# Fitting a minibinder to a RelE/ParE toxin

Let's begin with a tryptophan. It sits on a strand of our target, a type II toxin-antitoxin system RelE/ParE family toxin from Pedobacter, with a helix to one side and the chain's tail nearby. Our minibinder has 82 residues and lays its first helix against that broad ring.

The target: MPLTIVWTETAKETYIYVLDYLDEFWGKKHVNNFIKKTDKVFKLVASNPQMFHNIYENDSVRKGLLHKNCAFLYRISEENIELLAFWDTRQEPFL

The starting binder: QAKYKILIVQVFVEGGNKEALELFFKQVGKKSPEQLERLAEIIVRVARRYDPSLINRSPSNLPPEVLKEIAKELLKELKKIQ

Folding the sequences together gives this model.
Amino acid sequence: MPLTIVWTETAKETYIYVLDYLDEFWGKKHVNNFIKKTDKVFKLVASNPQMFHNIYENDSVRKGLLHKNCAFLYRISEENIELLAFWDTRQEPFL
Amino acid sequence: QAKYKILIVQVFVEGGNKEALELFFKQVGKKSPEQLERLAEIIVRVARRYDPSLINRSPSNLPPEVLKEIAKELLKELKKIQ
């Protein structure tokens, strides 16, 4: 049975930030296509939680890719995939 | 606020600091924007100390040894607030 996708507040905030970035530079059609892609990835992860590698040995947190330039973190628990954060590497450098 | 959260998460992920990442996610809902900005300022300060040119790069493009040091410094700061 697929696990249930649960959104943390940080995941919601960072996902919206990515969408706003994409809308600003590429427009709403690109944003809509991105959302469709991410929904497919979420369904795949819900059915196959270990499809992306864990970032620490023997850890429940994994880093997945929504796009070659967009990553996210999720945690596997008993019944849930807990979304933790999203980011796009094309966003301006911080430092 | 999301920009600072993203930066901090990237540093912990790319710096390979599990303890810092877990502690940050436990605390992040309690952090004010100013507290998040202070954490982000530590990233800049440490990176500049190694090489001033690093402040023009995203965390994913920083040298691994710099990322590890930044993550350690951030972890120290997170423990003070705990």
């Amino acid at each position: 049975m697929p696990l249930t996708i649960v959104w943390t507040e940080t995941a919601k905030e960072t996902y919206i930030y990515v969408l706003d970035y994409l809308d600003e530079f590429w427009g709403k059609k690109h944003v809509n296509n991105f959302i469709k892609k991410t929904d497919k990835v979420f369904k795949l992860v819900a059915s196959n939680p270990q499809m992306f590698h864990n970032i620490y040995e023997n850890d429940s947190v994994r880093k997945g890719l929504l796009h070659k330039n967009c990553a996210f973190l999720y945690r596997i628990s008993e019944e849930n995939i807990e979304l933790l954060a999203f980011w796009d590497t094309r966003q301006e450098p911080f430092l | 606020q999301a920009k600072y959260k993203i930066l901090i998460v990237q540093v912990f992920v790319e710096g390979g600091n599990k303890e810092a990442l877990e502690l940050f996610f436990k605390q992040v809902g309690k952090k004010s924007p100013e507290q998040l900005e202070r954490l982000a300022e530590i990233i800049v300060r440490v990176a500049r100390r190694y090489d001033p040119s690093l402040i023009n790069r995203s965390p994913s493009n920083l040298p691994p040894e710099v990322l590890k040091e930044i993550a350690k410094e951030l972890l120290k700061e997170l423990k003070k607030i705990q």

Every structure and outcome here is a computer prediction, with nothing measured at the bench. Replacements are always in the binder, and each trial is compared with the parent, the best design so far.

## Trial 1: Glu22→Lys, Ile55→Leu

We start with Glu22, in the binder's second helix, close to the like charge of target Asp59. Ile55, in its fourth helix, rests on target Leu95.

The pair is predicted to bind worse, so the parent stays. Lys22 finds no stable partner, and Leu55 shifts to target Phe94. Reversing an awkward charge sounds helpful, but no salt bridge results here.

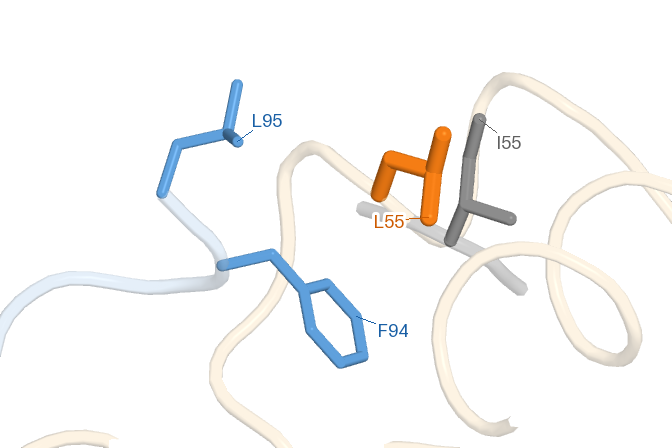
Ile55→Leu near target Phe94 and Leu95, with the old side chain gray, the new one orange and target residues blue. Dashes in these pictures mark polar contacts in a single prediction; the text goes by what most predictions agree on, which may be fewer bonds.

## Trial 2: Leu21→Ile, Arg57→Ile

Leu21, in the second helix, lies against target Tyr56 and Leu73. Arg57, in a binder loop, only grazes the target's tail, Pro93 to Leu95.

Predicted affinity is lower, and we keep neither. Ile57 makes a backbone hydrogen bond with target Leu95, but Ile21 loses Leu73. Isoleucine branches close to the backbone, which may limit its reach into this hydrophobic patch.

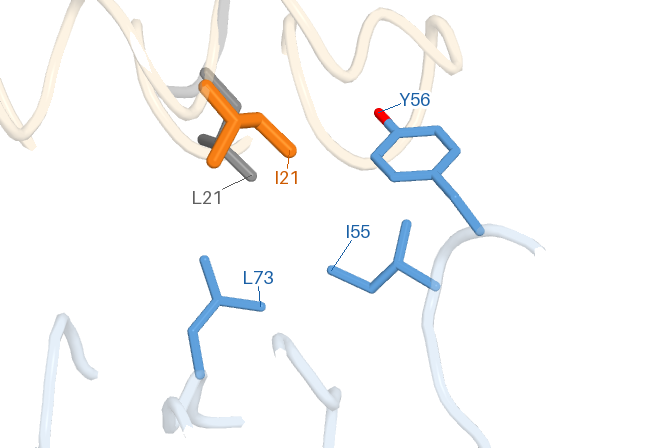
Leu21→Ile beside target Ile55, Tyr56 and Leu73.

## Trial 3: Gln10→Asp, Arg57→Ser, Ser60→Ala

Now to our tryptophan, target Trp87, which Gln10 of the first helix leans on. In the binder's loop, Arg57 skims the target's tail and Ser60 has no regular partner.

The calculation strongly disfavors this set, and it is dropped. No reliable binding arrangement emerges, so we have no new contacts to read. A short, charged aspartate could sit poorly against an aromatic face, though the loop replacements may share the blame.

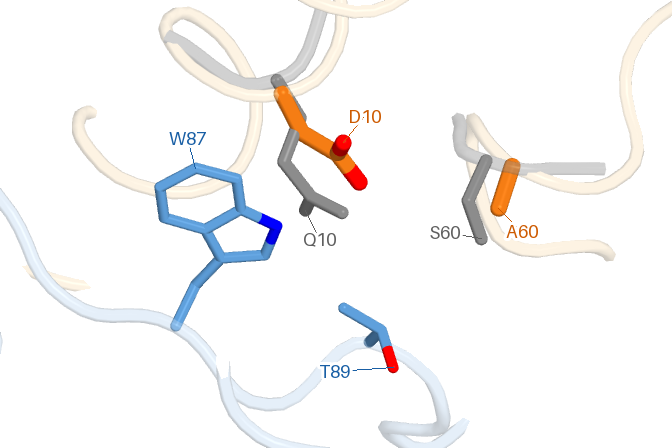
Gln10→Asp and Ser60→Ala, with target Trp87 and Thr89.

## Trial 4: Ile6→Val, Glu22→Ser, Arg57→His

Ile6, in the first helix, touches target Thr14, Tyr17 and Trp87. Glu22 is near target Asp59, and Arg57 is at the edge of the tail.

This variant is predicted to bind worse and is set aside. Val6 no longer reaches Tyr17, Ser22 has no lasting contact, and His57 just brushes target Phe94. Valine is a carbon smaller than isoleucine, so thinner packing is one plausible cause.

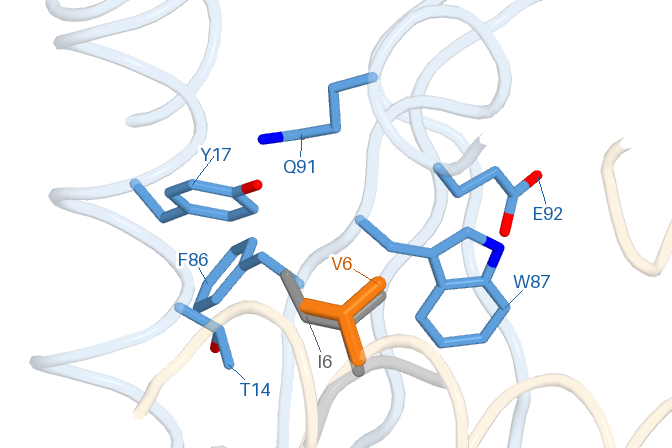
Ile6→Val among target residues including Thr14, Tyr17 and Trp87.

## Trial 5: Gln10→Phe, Gly16→Tyr, Leu62→Glu

Again Gln10 starts against target Trp87. Of the two loop residues, Gly16 lightly touches target Tyr56 and Leu62 rests on target Leu95.

Predicted affinity is far lower, and the parent stands. The complex cannot be placed with confidence. Phenylalanine might crowd the tryptophan, tyrosine might strain a glycine turn, and glutamate puts charge at a greasy contact. We can't separate these possibilities.

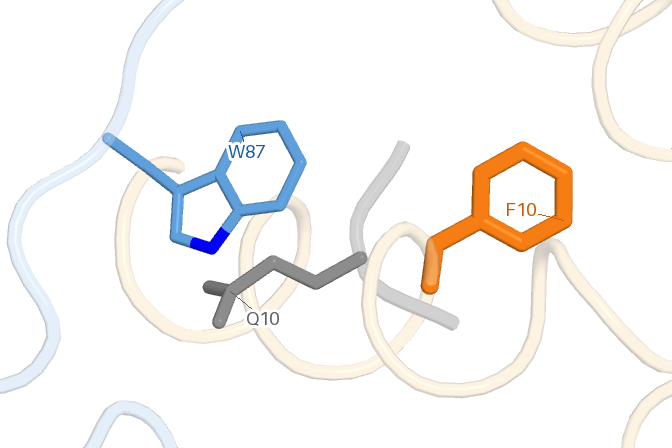
Gln10→Phe beside target Trp87, with the variant laid onto the parent's pose.

## Trial 6: Leu62→Phe

Here loop residue Leu62, which meets target Leu95, is replaced alone.

The calculation sees about the same binding, so leucine stays. Phe62 has no persistent target contact, and binder Lys18 loses its hydrogen bond to the backbone of target Tyr56. Apparently neither contact is indispensable.

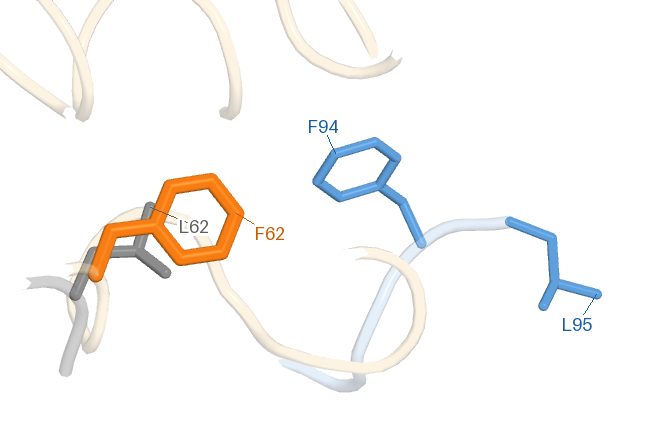
Leu62→Phe near target Phe94 and Leu95.

## Trial 7: Leu21→Phe

We return to Leu21, lying against target Tyr56 and Leu73.

This design is predicted to bind better and becomes the parent. Phe21 keeps both neighbors and adds target Ile55, Val61 and Leu84. Binder Asn17 and Lys18 give up hydrogen bonds to the Tyr56 backbone, while binder Phe25 trades target Leu73 for Thr10. With a single replacement, the credit is clear. The ring probably fills a hydrophobic hollow that leucine only partly occupies.

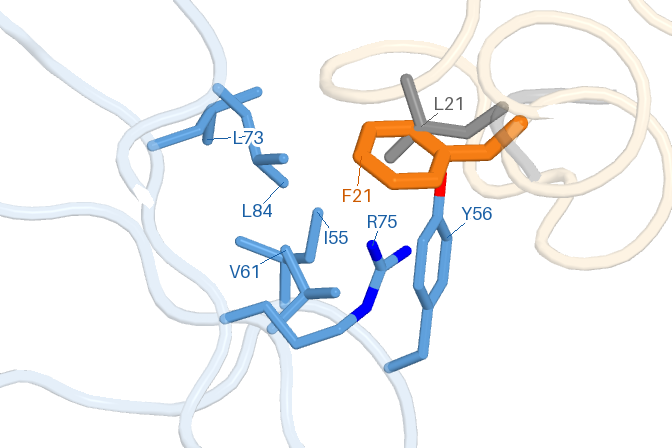
Leu21→Phe with target Ile55, Tyr56, Val61, Leu73, Arg75 and Leu84.

## Trial 8: Ser58→Gly

In the binder's loop, Ser58 sits against target Glu92 and hydrogen bonds to it.

Predicted affinity is essentially unchanged, and we keep serine. Gly58 hardly meets the tail, but binder Pro59 now contacts Glu92 and Ser60 makes a backbone hydrogen bond with it. The neighbors seem to compensate.

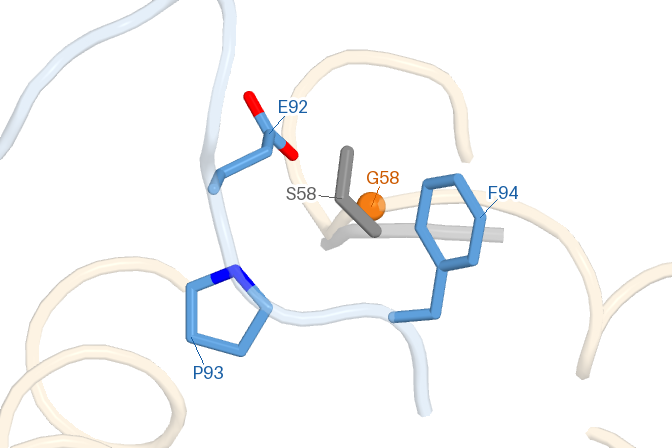
Ser58→Gly alongside target Glu92, Pro93 and Phe94.

## Trial 9: Ile42→Ala

Ile42 belongs to the third helix and makes no sustained contact with the target.

The replacement is disfavored by the calculation and goes no further. Ala42 is also out of contact, and binder Val9 even gains target Ala85, so the interface doesn't explain the result. Perhaps isoleucine helps hold the binder's helices together.

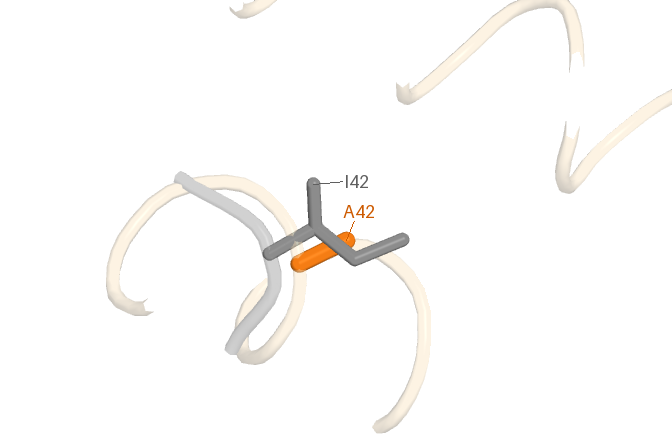
Ile42→Ala, with no target residue close enough to be drawn.

## Trial 10: Lys3→Arg

Near the start of the first helix, Lys3 now lies against target Pro93.

Binding is predicted to be much the same, so lysine remains. Arg3 keeps Pro93 and adds hydrogen bonds to the backbone of target Phe94 and Leu95. At an exposed edge, such bonds may merely replace bonds to water.

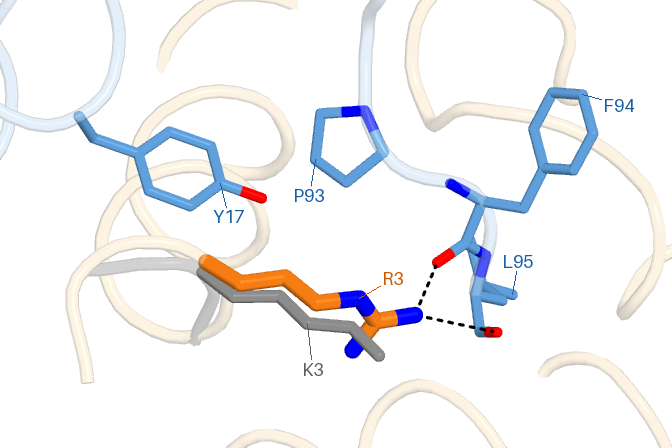
Lys3→Arg with target Tyr17, Pro93, Phe94 and Leu95.

## Trial 11: Gln1→Met, Gly29→Asp

Gln1 is at the binder's tip, and Gly29 is in its second helix. Neither has a regular partner on the target.

Predicted affinity is higher, and both pass into the new parent. Met1 only brushes target Glu13. Asp29 meets target Glu9 and hydrogen bonds to both the backbone and side chain of Thr10. A carboxylate suits the exposed amide groups at the start of a helix, making Asp29 an attractive explanation, but it isn't tested alone.

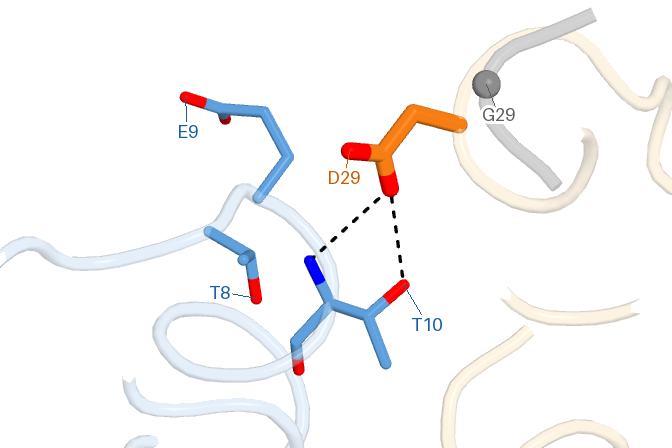
Gly29→Asp beside target Thr8, Glu9 and Thr10.

## Trial 12: Glu22→Asp

In this parent, Glu22 forms a salt bridge with target Arg75 while still lying near target Asp59.

The calculation has no real preference, and glutamate stays. Asp22 keeps the bridge and avoids the like charge, while binder Ser58 loses target Phe94. Either acid appears to serve.

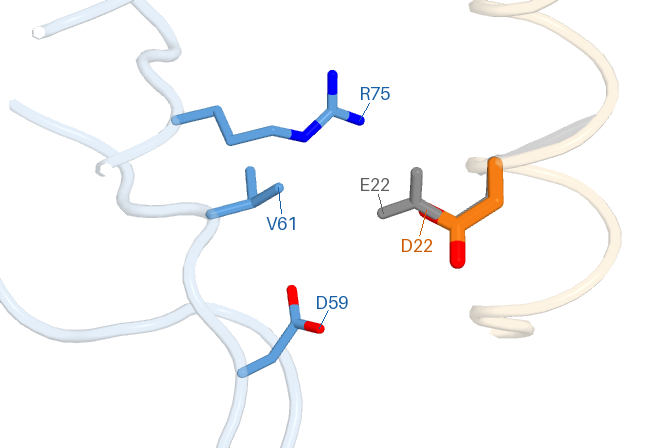
Glu22→Asp near target Asp59, Val61 and Arg75.

## Trial 13: Asp29→His, Arg57→Tyr, Ser58→Gly

All three old residues make hydrogen bonds: Asp29 with target Thr10, Arg57 through its backbone with target Leu95, and Ser58 with target Glu92.

Predicted affinity holds roughly level, and the parent is retained. His29 loses contact, and Tyr57 and Gly58 only skim the tail. Meanwhile binder Glu14 gains a salt bridge with target Lys63, and Phe25 regains target Thr10. These gains may offset the losses, but we should be cautious about calling Asp29 essential.

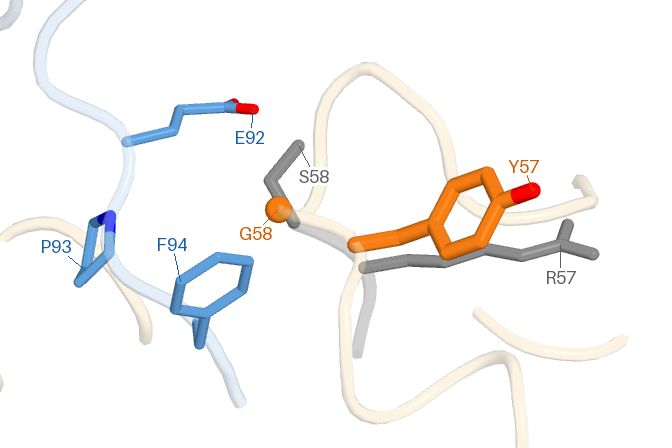
Ser58→Gly and Arg57→Tyr by target Glu92, Pro93 and Phe94.

## Trial 14: Lys5→Asn, Ser58→Asp, Leu62→Tyr

Lys5, in the first helix, hydrogen bonds to target Thr10 and forms a salt bridge with Glu13. Ser58 touches target Glu92 and Phe94, and Leu62 touches Leu95.

The variant is predicted to bind far worse and is discarded. Asn5 hydrogen bonds to Glu13 but cannot pair charges with it. Asp58 leaves Glu92, possibly repelled, and Tyr62 loses the tail. Since positions 58 and 62 have each shed contacts harmlessly before, the missing positive charge and the added acid are reasonable suspects.

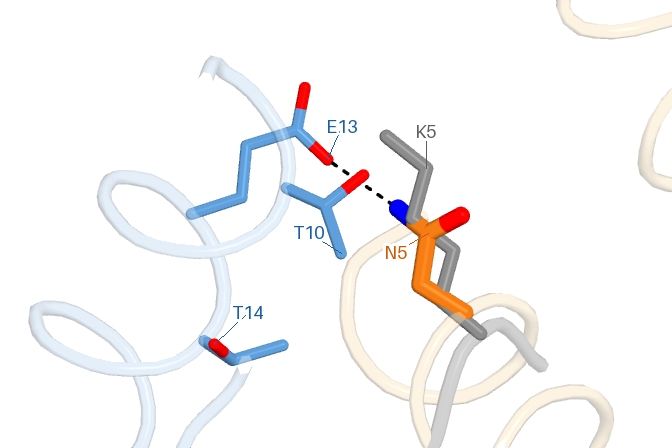
Lys5→Asn facing target Thr10, Glu13 and Thr14.

## Trial 15: Lys3→Arg, Glu22→Asp

Two familiar replacements now come together. Lys3 rests on target Pro93, and Glu22 pairs with target Arg75.

The calculation again rates binding about equal, so neither is adopted. Arg3 hydrogen bonds to the backbone of target Phe94, while Asp22 scarcely reaches Arg75. Both positions seem tolerant of a like-charged substitute.

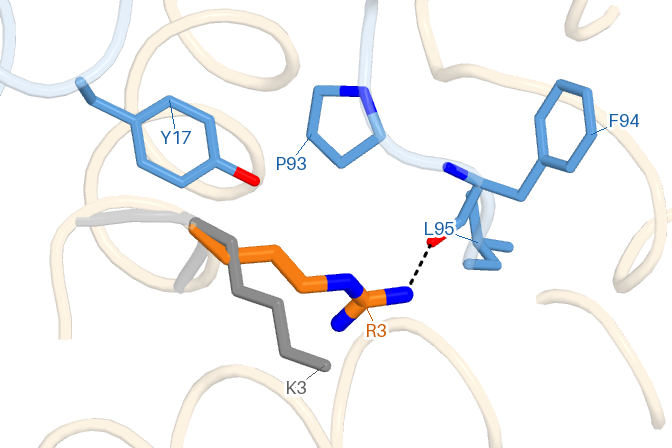
Lys3→Arg near target Tyr17, Pro93, Phe94 and Leu95.

## Trial 16: Lys5→Gln, Phe25→Asp, Ala47→Val

Lys5 engages target Thr10 and Glu13. Phe25, in the second helix, lies on target Leu84, and Ala47, in the third, grazes target Leu95.

This combination is heavily disfavored by the calculation, and the parent remains. Gln5 offers Glu13 a hydrogen bond in place of the salt bridge, and Val47 has no steady partner. Asp25 pairs with target Arg75 but abandons Leu84, and binder Phe21 loses target Ile55. The new bridge probably can't repay the lost hydrophobic packing and lysine charge.

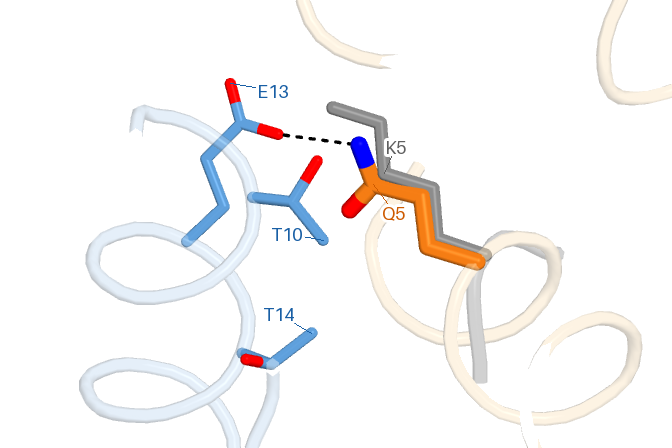
Lys5→Gln opposite target Thr10, Glu13 and Thr14.

## Trial 17: Val9→Thr, Ile55→Val, Pro64→Gln

Val9, in the first helix, contacts target Ala85. Binder Ile55 now just grazes target Leu95, and Pro64, in the fifth helix, has no regular target contact.

The calculation favors this set, and all three are carried forward. Thr9 lightly touches target Leu73, Ala85 and Trp87, Val55 still grazes Leu95, and Gln64 stays out of contact. Binder Phe25 gains Ala85. Subtle repacking is possible, but the contacts don't clearly explain the gain.

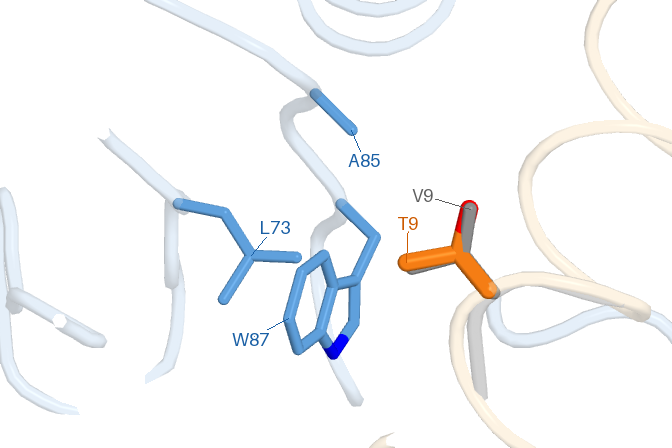
Val9→Thr with target Leu73, Ala85 and Trp87.

## What this target wants

That last design is the best overall. It carries Gln1→Met, Val9→Thr, Leu21→Phe, Gly29→Asp, Ile55→Val and Pro64→Gln, and is predicted to bind far better than the start, with a confidently modelled interface.

The final binder: MAKYKILITQVFVEGGNKEAFELFFKQVDKKSPEQLERLAEIIVRVARRYDPSLVNRSPSNLPQEVLKEIAKELLKELKKIQ

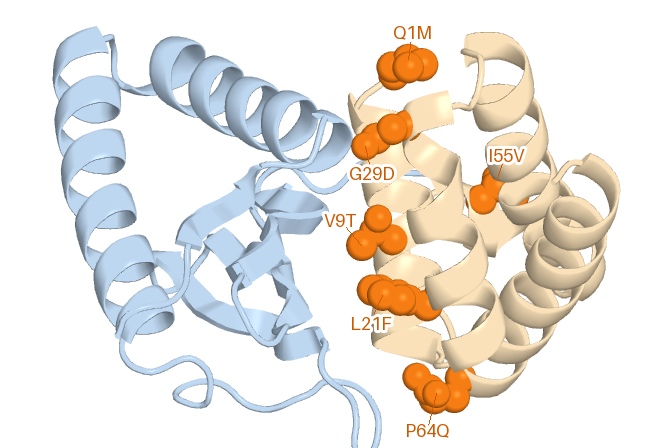
The final complex, with the target pale blue, the binder pale orange and side chains that differ from the start as orange spheres.

So what do the predictions favor? Most clearly, they favor an aromatic ring at binder position 21, filling the patch formed by target Ile55, Tyr56, Val61, Leu73 and Leu84. Beside it, Phe25 covers target Leu84 and Ala85.

On evidence from combined replacements, they favor a full-sized hydrophobic residue at binder position 6 and glutamine at 10 against target Trp87, with a positive charge at 5 for target Glu13. Aspartate at 29 suits the start of the target's helix, though it may be replaceable, and either acid serves at 22, near target Arg75.

The target's tail is met by binder Leu7, Ile43, Val44 and the loop from 57 to 62, and extra hydrogen bonds to it bring no clear predicted gain. The calculations caution against acids at binder positions 10, 25, 58 and 62, a bulky ring at 10, and neutral amides at 5, although each comes with other replacements. They also favor keeping Ile42, which appears to matter without touching the target.